# Mutating an antibody Fv against aminoglycoside N(6')-acetyltransferase type 1

Target, aminoglycoside N(6')-acetyltransferase type 1 from Bacillota: MNIRQATEADVLEVARLALMLWPEHSMHAIALEIYETINSKQGAFFLAYDEEVKEAVGFSQVSLRNDYVEGTKNTPVGYLEGLFVLEGYRLRGIGQELLRQCEDWARAHECEEFASDCELSNVESLNFHSRVGFKEANRIICFTKSLVE

Starting Fv: VH: DVQLQESGPSLVKPSQTLSLTCSVTGDSITRNYWSWIRKFPGNRLEYMGYVAFDGGTEYNPSLKSRISITRDTSKNQYYLDLNSVTTEDTATYYCANLMGNYWGQGTLVTVSA VL: DIVLTQSPATLSVTPGNSVSLSCRASQSVGKFLHWYQQKSHESPRLLIKYSSYRASGIPSRFSGSGSGTDFTLSINSVETEDFGMYFCQQVLELPYTFGGGTKLEIK

A model of the two together, with the target as the first chain:
Amino acid sequence: MNIRQATEADVLEVARLALMLWPEHSMHAIALEIYETINSKQGAFFLAYDEEVKEAVGFSQVSLRNDYVEGTKNTPVGYLEGLFVLEGYRLRGIGQELLRQCEDWARAHECEEFASDCELSNVESLNFHSRVGFKEANRIICFTKSLVE
Amino acid sequence: DVQLQESGPSLVKPSQTLSLTCSVTGDSITRNYWSWIRKFPGNRLEYMGYVAFDGGTEYNPSLKSRISITRDTSKNQYYLDLNSVTTEDTATYYCANLMGNYWGQGTLVTVSA
Amino acid sequence: DIVLTQSPATLSVTPGNSVSLSCRASQSVGKFLHWYQQKSHESPRLLIKYSSYRASGIPSRFSGSGSGTDFTLSINSVETEDFGMYFCQQVLELPYTFGGGTKLEIK
């Protein structure tokens, strides 16, 4: 299993996996986000690659957050934006290694804190975060109000 | 390098089905989104639809009742079927990937009695 | 369908001069706009993706800008090989419509 930082050449491979995690997005929307992230250097994508079948089987996305992040005291904060591993490849430590790459990237960008979030109903994600060393900082309820008639 | 090549008949009679093949070399068709695009006389381009990584399809709504895009992963080919053609379907047909950086050379299909 | 209006329809230029081509969308497409070049009897060639990202192998004299509804393709110091048709395409939502094109020709 080879885990490496994605480049612009990897955009379609990352997008394929990202659409499985975020199926409501369009291919072009995901591709643009990946291009902008890589070119801005305000984040990175990592790919887990099975060399035997020559196929990407998981990805992670890390960003730098400079504004308030729930439960943190410093800036910038390394932030895990997404992590996904194909079902047949889970429970082999791939997710933990993808996370470690994001953490190392954040350390290289002067982050002292690392954060993430998940939906309140996503018990699998909550359990994963706890297993890999995150501590629950807060739970929030988000409200919006339209200002158009 | 990835290369695309269209093939199929250059003349189709009205009411018949226009069928084209795109042969892809240099990459697996399961690693990309593959499109059909046509150019009418007068330089108007029309996006027709695509087949995705998993074989799912999305079509131009104006064509949805007549169009089918399929693939054969064992031959590394994907296909256009356009049913019930009229002379208004006379165009140069291109295969291309969704991102638009690989195109076939195009094939002119004339719909005429 | 999102309509893309390109102007001018024809642009005559002396090689060495710079030009700008316009594409206007009937509704916001964000940055979801591509630019293509098509010479006679050739396939379209991707120049710019997502408004401003130059495609691989495209000379630096080509650049793109804009967001929302108004987009510009700029060619600094036009060369003789640049003559041909230029199309914009929106890629926000199906159908991924194209503009009517701008013909770039020698003055």
């Amino acid at each position: 299993m080879n885990i490496r930082q994605a480049t612009e050449a990897d955009v379609l491979e990352v997008a394929r996996l990202a659409l499985m995690l975020w199926p409501e997005h369009s291919m072009h929307a995901i591709a643009l986000e990946i291009y902008e992230t890589i070119n801005s250097k305000q984040g990175a994508f990592f790919l887990a690659y099975d060399e035997e079948v020559k196929e990407a089987v998981g990805f992670s996305q890390v960003s730098l957050r400079n504004d308030y992040v729930e439960g943190t005291k410093n800036t910038p904060v390394g932030y895990l934006e997404g992590l996904f591993v194909l079902e047949g490849y889970r429970l082999r430590g791939i997710g933990q290694e993808l996370l470690r790459q994001c953490e190392d990237w954040a350390r290289a960008h002067e982050c002292e804190e690392f954060a993430s979030d998940c939906e309140l109903s996503n018990v699998e994600s909550l359990n994963f975060h706890s297993r890999v060393g995150f501590k629950e900082a807060n739970r929030i309820i988000c409200f919006t109000k339209s200002l158009v008639e | 390098d990835v290369q695309l090549q269209e093939s199929g008949p250059s003349l189709v009679k009205p009411s018949q089905t226009l069928s084209l093949t795109c042969s892809v070399t240099g990459d697996s068709i399961t690693r990309n989104y593959w499109s059909w695009i046509r150019k009418f006389p007068g330089n108007r381009l029309e996006y027709m639809g695509y087949v995705a990584f998993d074989g799912g399809t999305e079509y131009n709504p104006s064509l949805k009742s007549r169009i089918s895009i399929t693939r054969d992963t064992s031959k590394n080919q994907y296909y256009l079927d356009l049913n019930s053609v009229t002379t208004e379907d006379t165009a140069t047909y291109y295969c291309a990937n969704l991102m638009g950086n690989y195109w076939g050379q195009g094939t002119l299909v004339t719909v005429s009695a | 369908d999102i309509v893309l209006t390109q102007s001018p329809a024809t642009l005559s230029v002396t090689p060495g001069n710079s030009v700008s081509l316009s594409c206007r969308a009937s509704q916001s497409v964000g940055k979801f706009l591509h630019w293509y070049q098509q010479k006679s009897h050739e396939s379209p060639r991707l120049l710019i993706k997502y408004s401003s990202y130059r495609a691989s192998g495209i000379p630096s004299r080509f650049s793109g800008s804009g967001s929302g509804t108004d987009f510009t393709l700029s060619i600094n110091s036009v060369e003789t090989e640049d003559f041909g048709m230029y199309f914009c395409q929106q890629v926000l939502e199906l159908p991924y419509t194209f503009g009517g094109g701008t013909k770039l020709e020698i003055k």

The site was mostly helical. Target Met27 and His28 met the heavy and light CDR3 loops, Leu32, Tyr35 and Glu36 faced the light chain, and Glu13 and Arg16 faced the heavy chain. Binder residues are marked heavy or light, and unmarked residues are the target's. Numbering is sequential along each chain.

All structures and effects on binding here were computed, not measured. Each variant was compared with its parent, the best design up to that point.

## Heavy L98D + light L94F

This variant was predicted to perform better against the target than the starting design, and it became the parent. In CDR-H3, heavy Leu98 had rested against Met27 and His28. Aspartate kept the Met27 contact and hydrogen-bonded to His28, while heavy Met99 also reached Met27. Light position 94 made no steady contact either way. Giving the imidazole a polar partner was the likelier source of the gain, though neither mutation was tested alone.

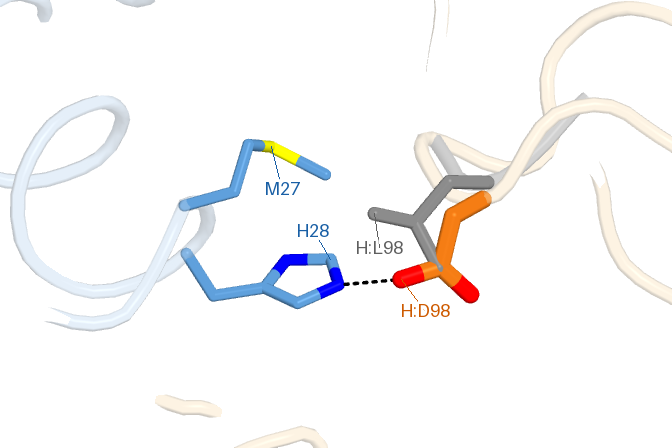
Heavy L98D beside Met27 and His28, with the old side chain gray, the new one orange and target residues blue. Dashes in these pictures mark polar contacts in a single prediction; only those that persist from model to model count as bonds in the text.

## Heavy T30L + R31D + D98F + light F32I

Modeling suggested that these mutations greatly loosened binding, and no reliable pose emerged. In the parent, heavy Thr30 grazed Arg16, heavy Arg31 hydrogen-bonded to the Lys54 backbone, and light Phe32 lay against His28, Ala29 and Leu32. Phenylalanine could not reproduce the hydrogen bond from heavy Asp98 to His28, one possible cost among several.

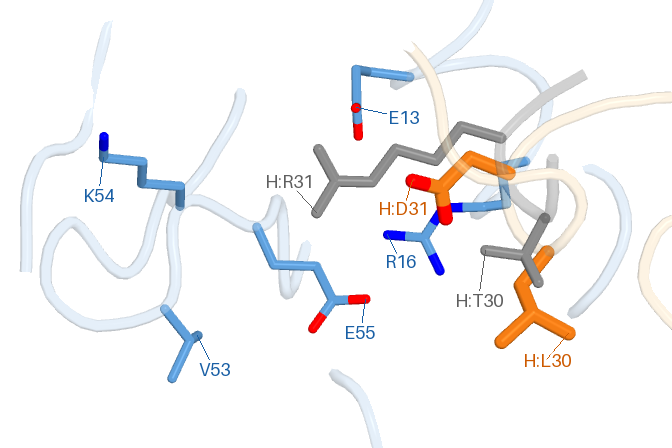
Heavy T30L + R31D overlaid on the parent's pose, near Glu13, Arg16, Lys54 and Glu55.

## Heavy Y33D + N101D + light R54L + L92H

With these changes, the binder's predicted grip became much weaker. The ring of heavy Tyr33, in CDR-H1, had covered Leu19 and Met27, whereas aspartate hardly reached Met27. CDR-H3 also lost contact with Met27 and Tyr35, although heavy Arg31 gained a salt bridge to Glu55. The other mutated positions had no steady contacts, so suspicion fell on the short, charged side chain facing a nonpolar patch.

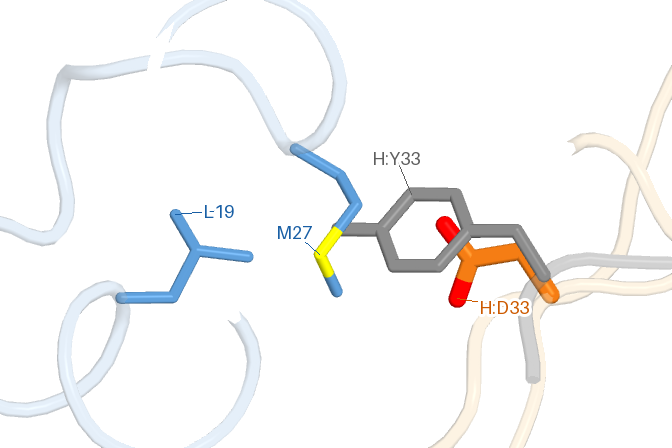
Heavy Y33D with Leu19 and Met27.

## Heavy Y33D + E58R

Heavy Y33D + E58R likely disfavored complex formation. The Fv adopted a different pose, in which heavy Asp33 touched Ser26 instead of Leu19 and Met27. Heavy position 58 made no steady contact before or after. Aspartate again appeared unable to replace the ring.

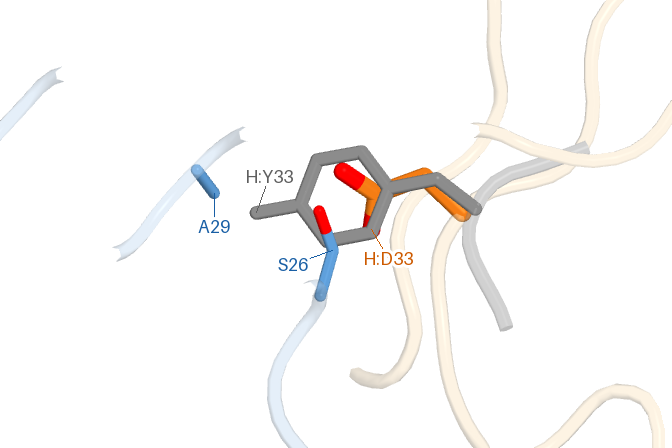
Heavy Y33D near Ser26 and Ala29, with the parent overlaid on the variant's pose.

## Heavy Y33G + light F32L + V91S + Y96N

This variant performed far worse than the parent in the predictions and could not be placed with confidence. Glycine removed the side chain covering Leu19 and Met27, and all three light mutations shrank residues that had surrounded His28. Lost packing across both chains was a plausible cause.

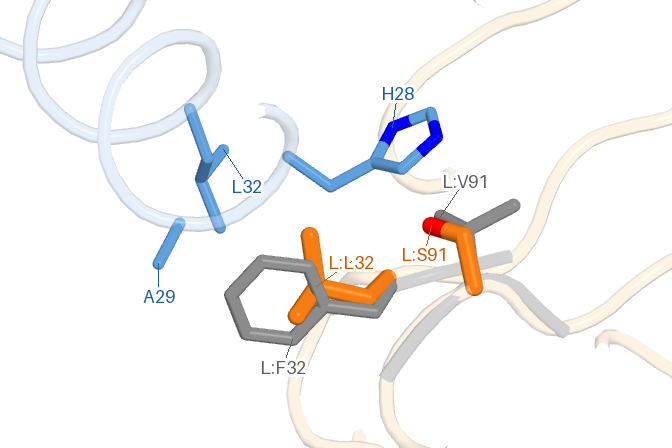
Light F32L + V91S overlaid on the parent's pose, near His28, Ala29 and Leu32.

## Heavy F53Y + light F32Y + Y50N + Y53E

The model pointed to much looser binding for this set, without a trustworthy pose. Heavy Phe53 had contacted Arg16 and Leu19, while the three light aromatics had lined the helix from His28 to Asn39. The new tyrosines added only hydroxyls. Light Y50N + Y53E removed rings and could have put a negative charge beside Glu36, making them plausible but unproven culprits.

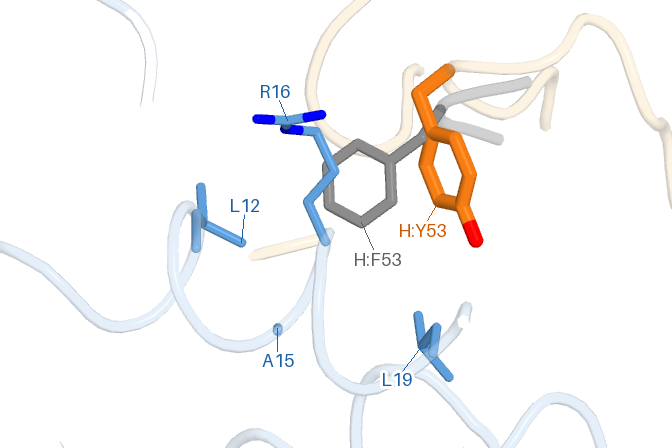
Heavy F53Y overlaid on the parent's pose, near Leu12, Ala15, Arg16 and Leu19.

## Heavy Y33D + light L92H

Altering the binder by heavy Y33D + light L92H sharply weakened its computed hold. Heavy Asp33 only brushed Met27, heavy Asp98 lost Met27, and heavy Met99 lost Leu12 and Ala31. Light position 92 still had no steady contact, suggesting that the missing ring had also helped seat CDR-H3.

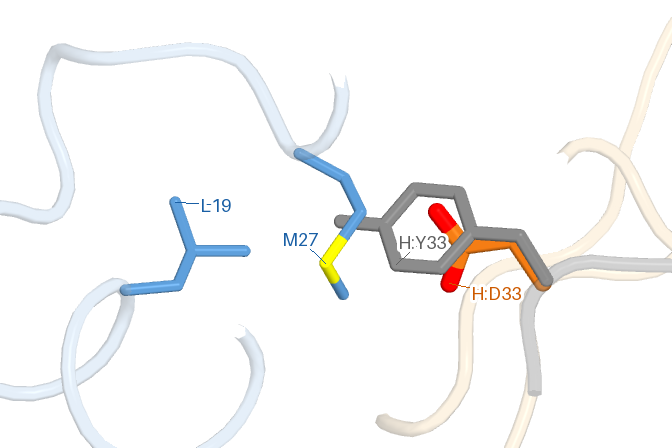
Heavy Y33D beside Leu19 and Met27.

## Heavy T57V + N101D + light F32G + R54L

These mutations were predicted to favor complex formation, and all were carried into the new parent. Glycine gave up the contacts of light Phe32 with His28, Ala29 and Leu32, while its CDR-L1 neighbor, light Lys31, came to rest on Leu32. Heavy Met99 lost Tyr35, and the other mutated positions had no steady contacts. The contacts did not readily explain the gain, but this ring was dispensable in this combination.

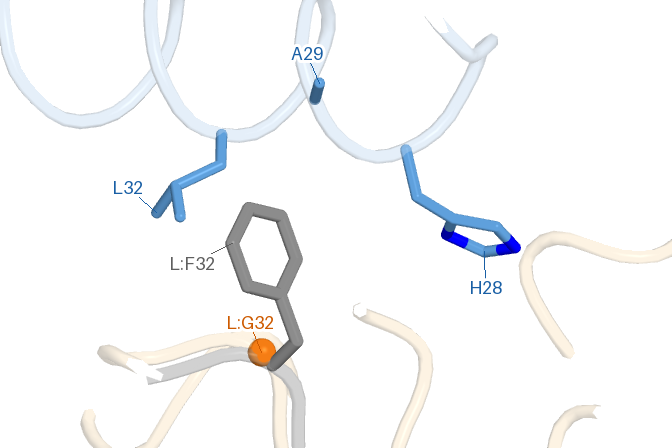
Light F32G with His28, Ala29 and Leu32.

## Heavy Y33K + F53G

The heavy Y33K + F53G variant was predicted to fare far worse than its new parent. Lysine scarcely met Met27, and glycine in CDR-H2 abandoned Arg16 and Leu19. Both rings on Leu19 were thus gone, a loss that a new contact between heavy Arg31 and Arg16 apparently could not offset.

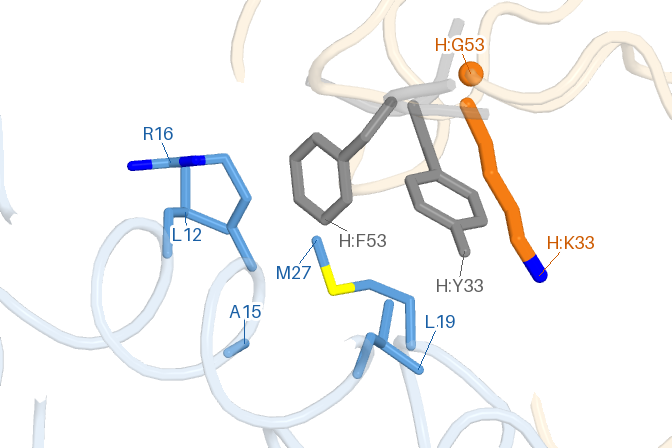
Heavy Y33K + F53G near Arg16, Leu19 and Met27.

## Heavy Y33F + light V91Y

Modeling indicated that this pair loosened binding greatly, leaving the pose uncertain. Heavy Phe33 retained a ring suited to Leu19 and Met27. Light Tyr91, however, added considerable bulk where valine had fitted against His28, so crowding there seemed the likelier problem.

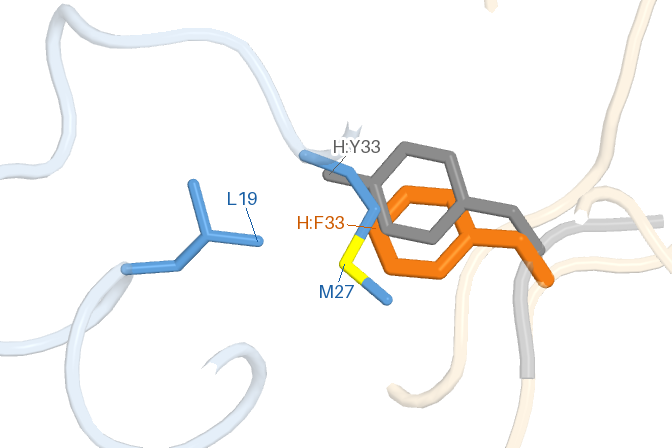
Heavy Y33F with Leu19 and Met27.

## Heavy R31Y + Y33N + M99Y + light G32L

These changes left the binder with a far weaker predicted grip. Heavy Tyr31 contacted Arg16, Glu55 and the Lys54 backbone but gave up arginine's salt bridges to Glu13 and Glu55. Heavy Asn33 lost Leu19 and only grazed Met27, and heavy Tyr99 kept Leu12 but lost Met27 and Ala31. Light Leu32 did reach target Leu32, which light Lys31 no longer touched. Lost charge pairing and poorer coverage of Met27 probably outweighed the new contacts.

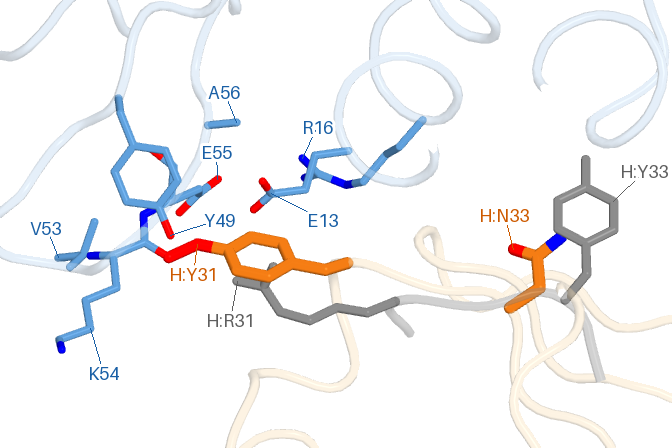
Heavy R31Y + Y33N near Glu13, Arg16, Lys54 and Glu55.

## Heavy D98N + light Y53F

This pair likely made complex formation less favorable. Heavy Asn98 still touched Met27 and hydrogen-bonded to His28, but without a charge. In CDR-L2, light Phe53 lay against Tyr35, Glu36 and Asn39 but lacked tyrosine's hydrogen bond to Glu36. Either small chemical loss could have mattered.

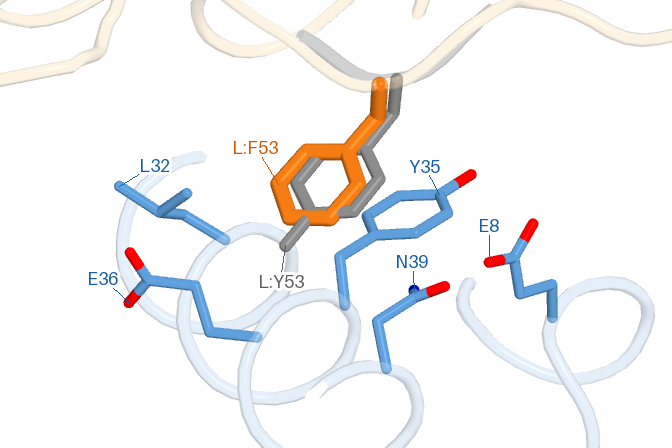
Light Y53F near Tyr35, Glu36 and Asn39.

## Light V91Q + Y96H

Against the target, light V91Q + Y96H was computed to perform far worse than the parent. Both original CDR-L3 residues had pressed against His28. Light Gln91 kept that contact and added a hydrogen bond, but light His96 hardly reached it. Extra hydrogen bonding seemed a poor substitute for a snug, largely nonpolar wall beside the histidine.

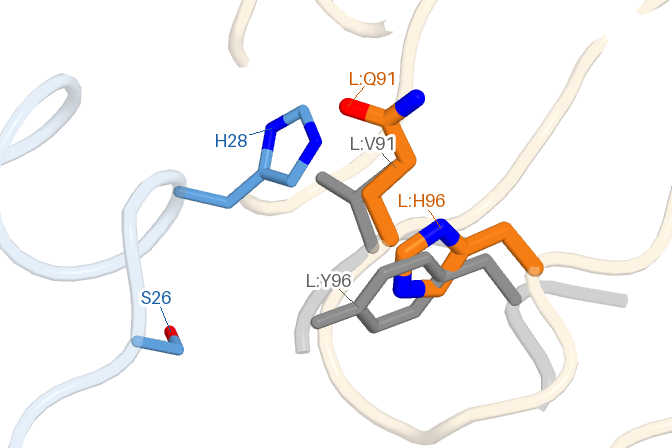
Light V91Q + Y96H with Ser26 and His28.

## Heavy N32L + F53Q + light K49I + V91N

The calculations suggested much looser binding for this set and yielded no dependable pose. Heavy Asn32 had only skimmed Leu12. The other mutations removed the ring on Arg16 and Leu19, the hydrogen bond from framework residue light Lys49 to Tyr35, and a nonpolar neighbor of His28. Their costs could not be separated.

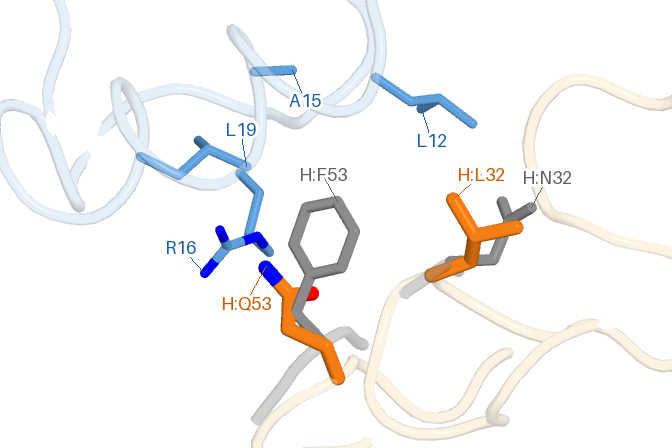
Heavy N32L + F53Q overlaid on the parent's pose, near Leu12, Arg16 and Leu19.

## Heavy M99Y + light Y50G

With this pair, the binder's modeled hold slackened greatly. Light Tyr50 had hydrogen-bonded to His28 and spanned Ala31, Leu32 and Tyr35, whereas glycine merely brushed Leu32. Heavy Tyr99 kept Leu12 and Ala31 but again missed Met27, perhaps because a rigid ring could not follow the surface as methionine had. Both losses may have contributed.

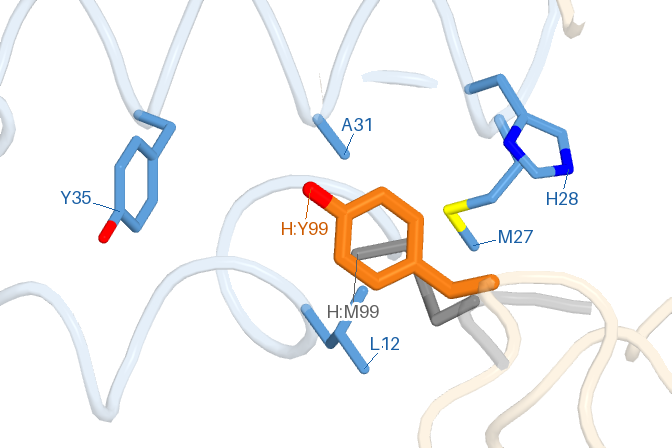
Heavy M99Y near Leu12, Met27 and Ala31.

## Heavy N32D + Y33F + light K31R + Y53F

These mutations likely left complex formation about unchanged, and the parent was kept. Heavy Asp32 settled against Leu12, heavy Phe33 covered Leu19 and Met27, and light Arg31 preserved the Glu36 salt bridge. Light Phe53 kept its packing without the hydrogen bond. Unless the other changes compensated, both hydroxyls were expendable, which pointed to light V91Y and heavy D98N as the costly members of their earlier pairs.

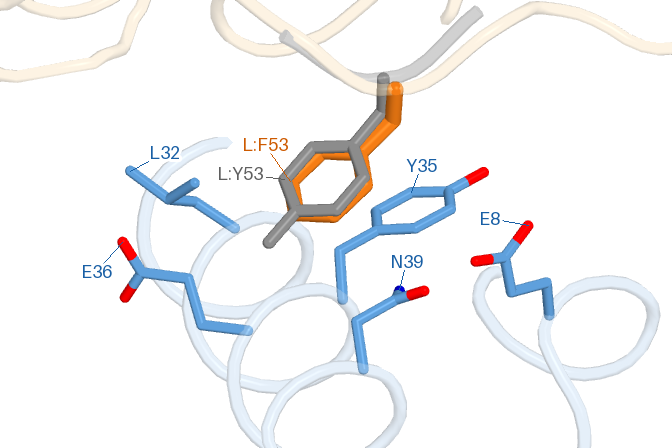
Light Y53F beside Leu32, Tyr35, Glu36 and Asn39.

## Heavy Y33H + light G30K + Y53F + E93S

This variant was predicted to perform on par with the parent and was not adopted. Heavy His33 lost Leu19 but held Met27, which heavy Phe53 now also touched. Light Phe53 stayed on Tyr35 and Asn39, and light positions 30 and 93 made no steady contacts. A smaller aromatic ring thus seemed adequate at heavy position 33.

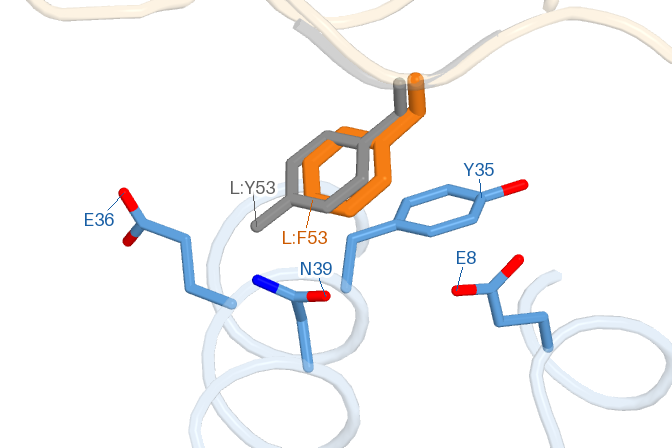
Light Y53F with Glu8, Tyr35, Glu36 and Asn39.

## Heavy T57V + L98D + N101D + light F32G + R54L + L94F

The best design carried these mutations. It had a confidently modeled interface and was predicted to bind far better than the starting Fv.

Final Fv: VH: DVQLQESGPSLVKPSQTLSLTCSVTGDSITRNYWSWIRKFPGNRLEYMGYVAFDGGVEYNPSLKSRISITRDTSKNQYYLDLNSVTTEDTATYYCANDMGDYWGQGTLVTVSA VL: DIVLTQSPATLSVTPGNSVSLSCRASQSVGKGLHWYQQKSHESPRLLIKYSSYLASGIPSRFSGSGSGTDFTLSINSVETEDFGMYFCQQVLEFPYTFGGGTKLEIK

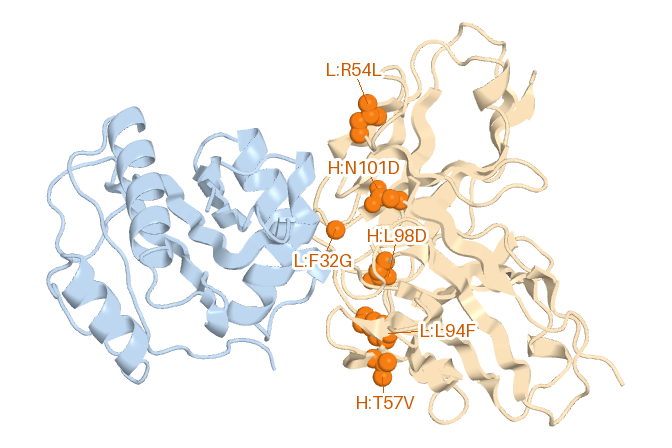
The whole final complex, with the target pale blue, the binder pale orange and side chains changed from the start as orange spheres.

## What the target wants from a binder

The predictions favored close packing around Met27 and His28. On the Met27 side, that meant an aromatic ring at heavy 33 and flexible methionine at heavy 99, with heavy Phe53 covering Arg16 and Leu19. His28 appeared best served by aspartate at heavy 98, compact valine at light 91 and tyrosines at light 50 and 96. At the edges, favored designs kept heavy Arg31 near Glu13 and Glu55, a positive charge at light 31 for Glu36, and light Lys49 and a ring at light 53 on Tyr35. Light 32 needed no side chain.

The predictions disfavored variants with nonaromatic residues at heavy 33, tyrosine at heavy 99, bulky or polar residues at light 91, or no ring at heavy 53 or light 50. Because mutations always came in groups, these preferences for individual positions remain inferences.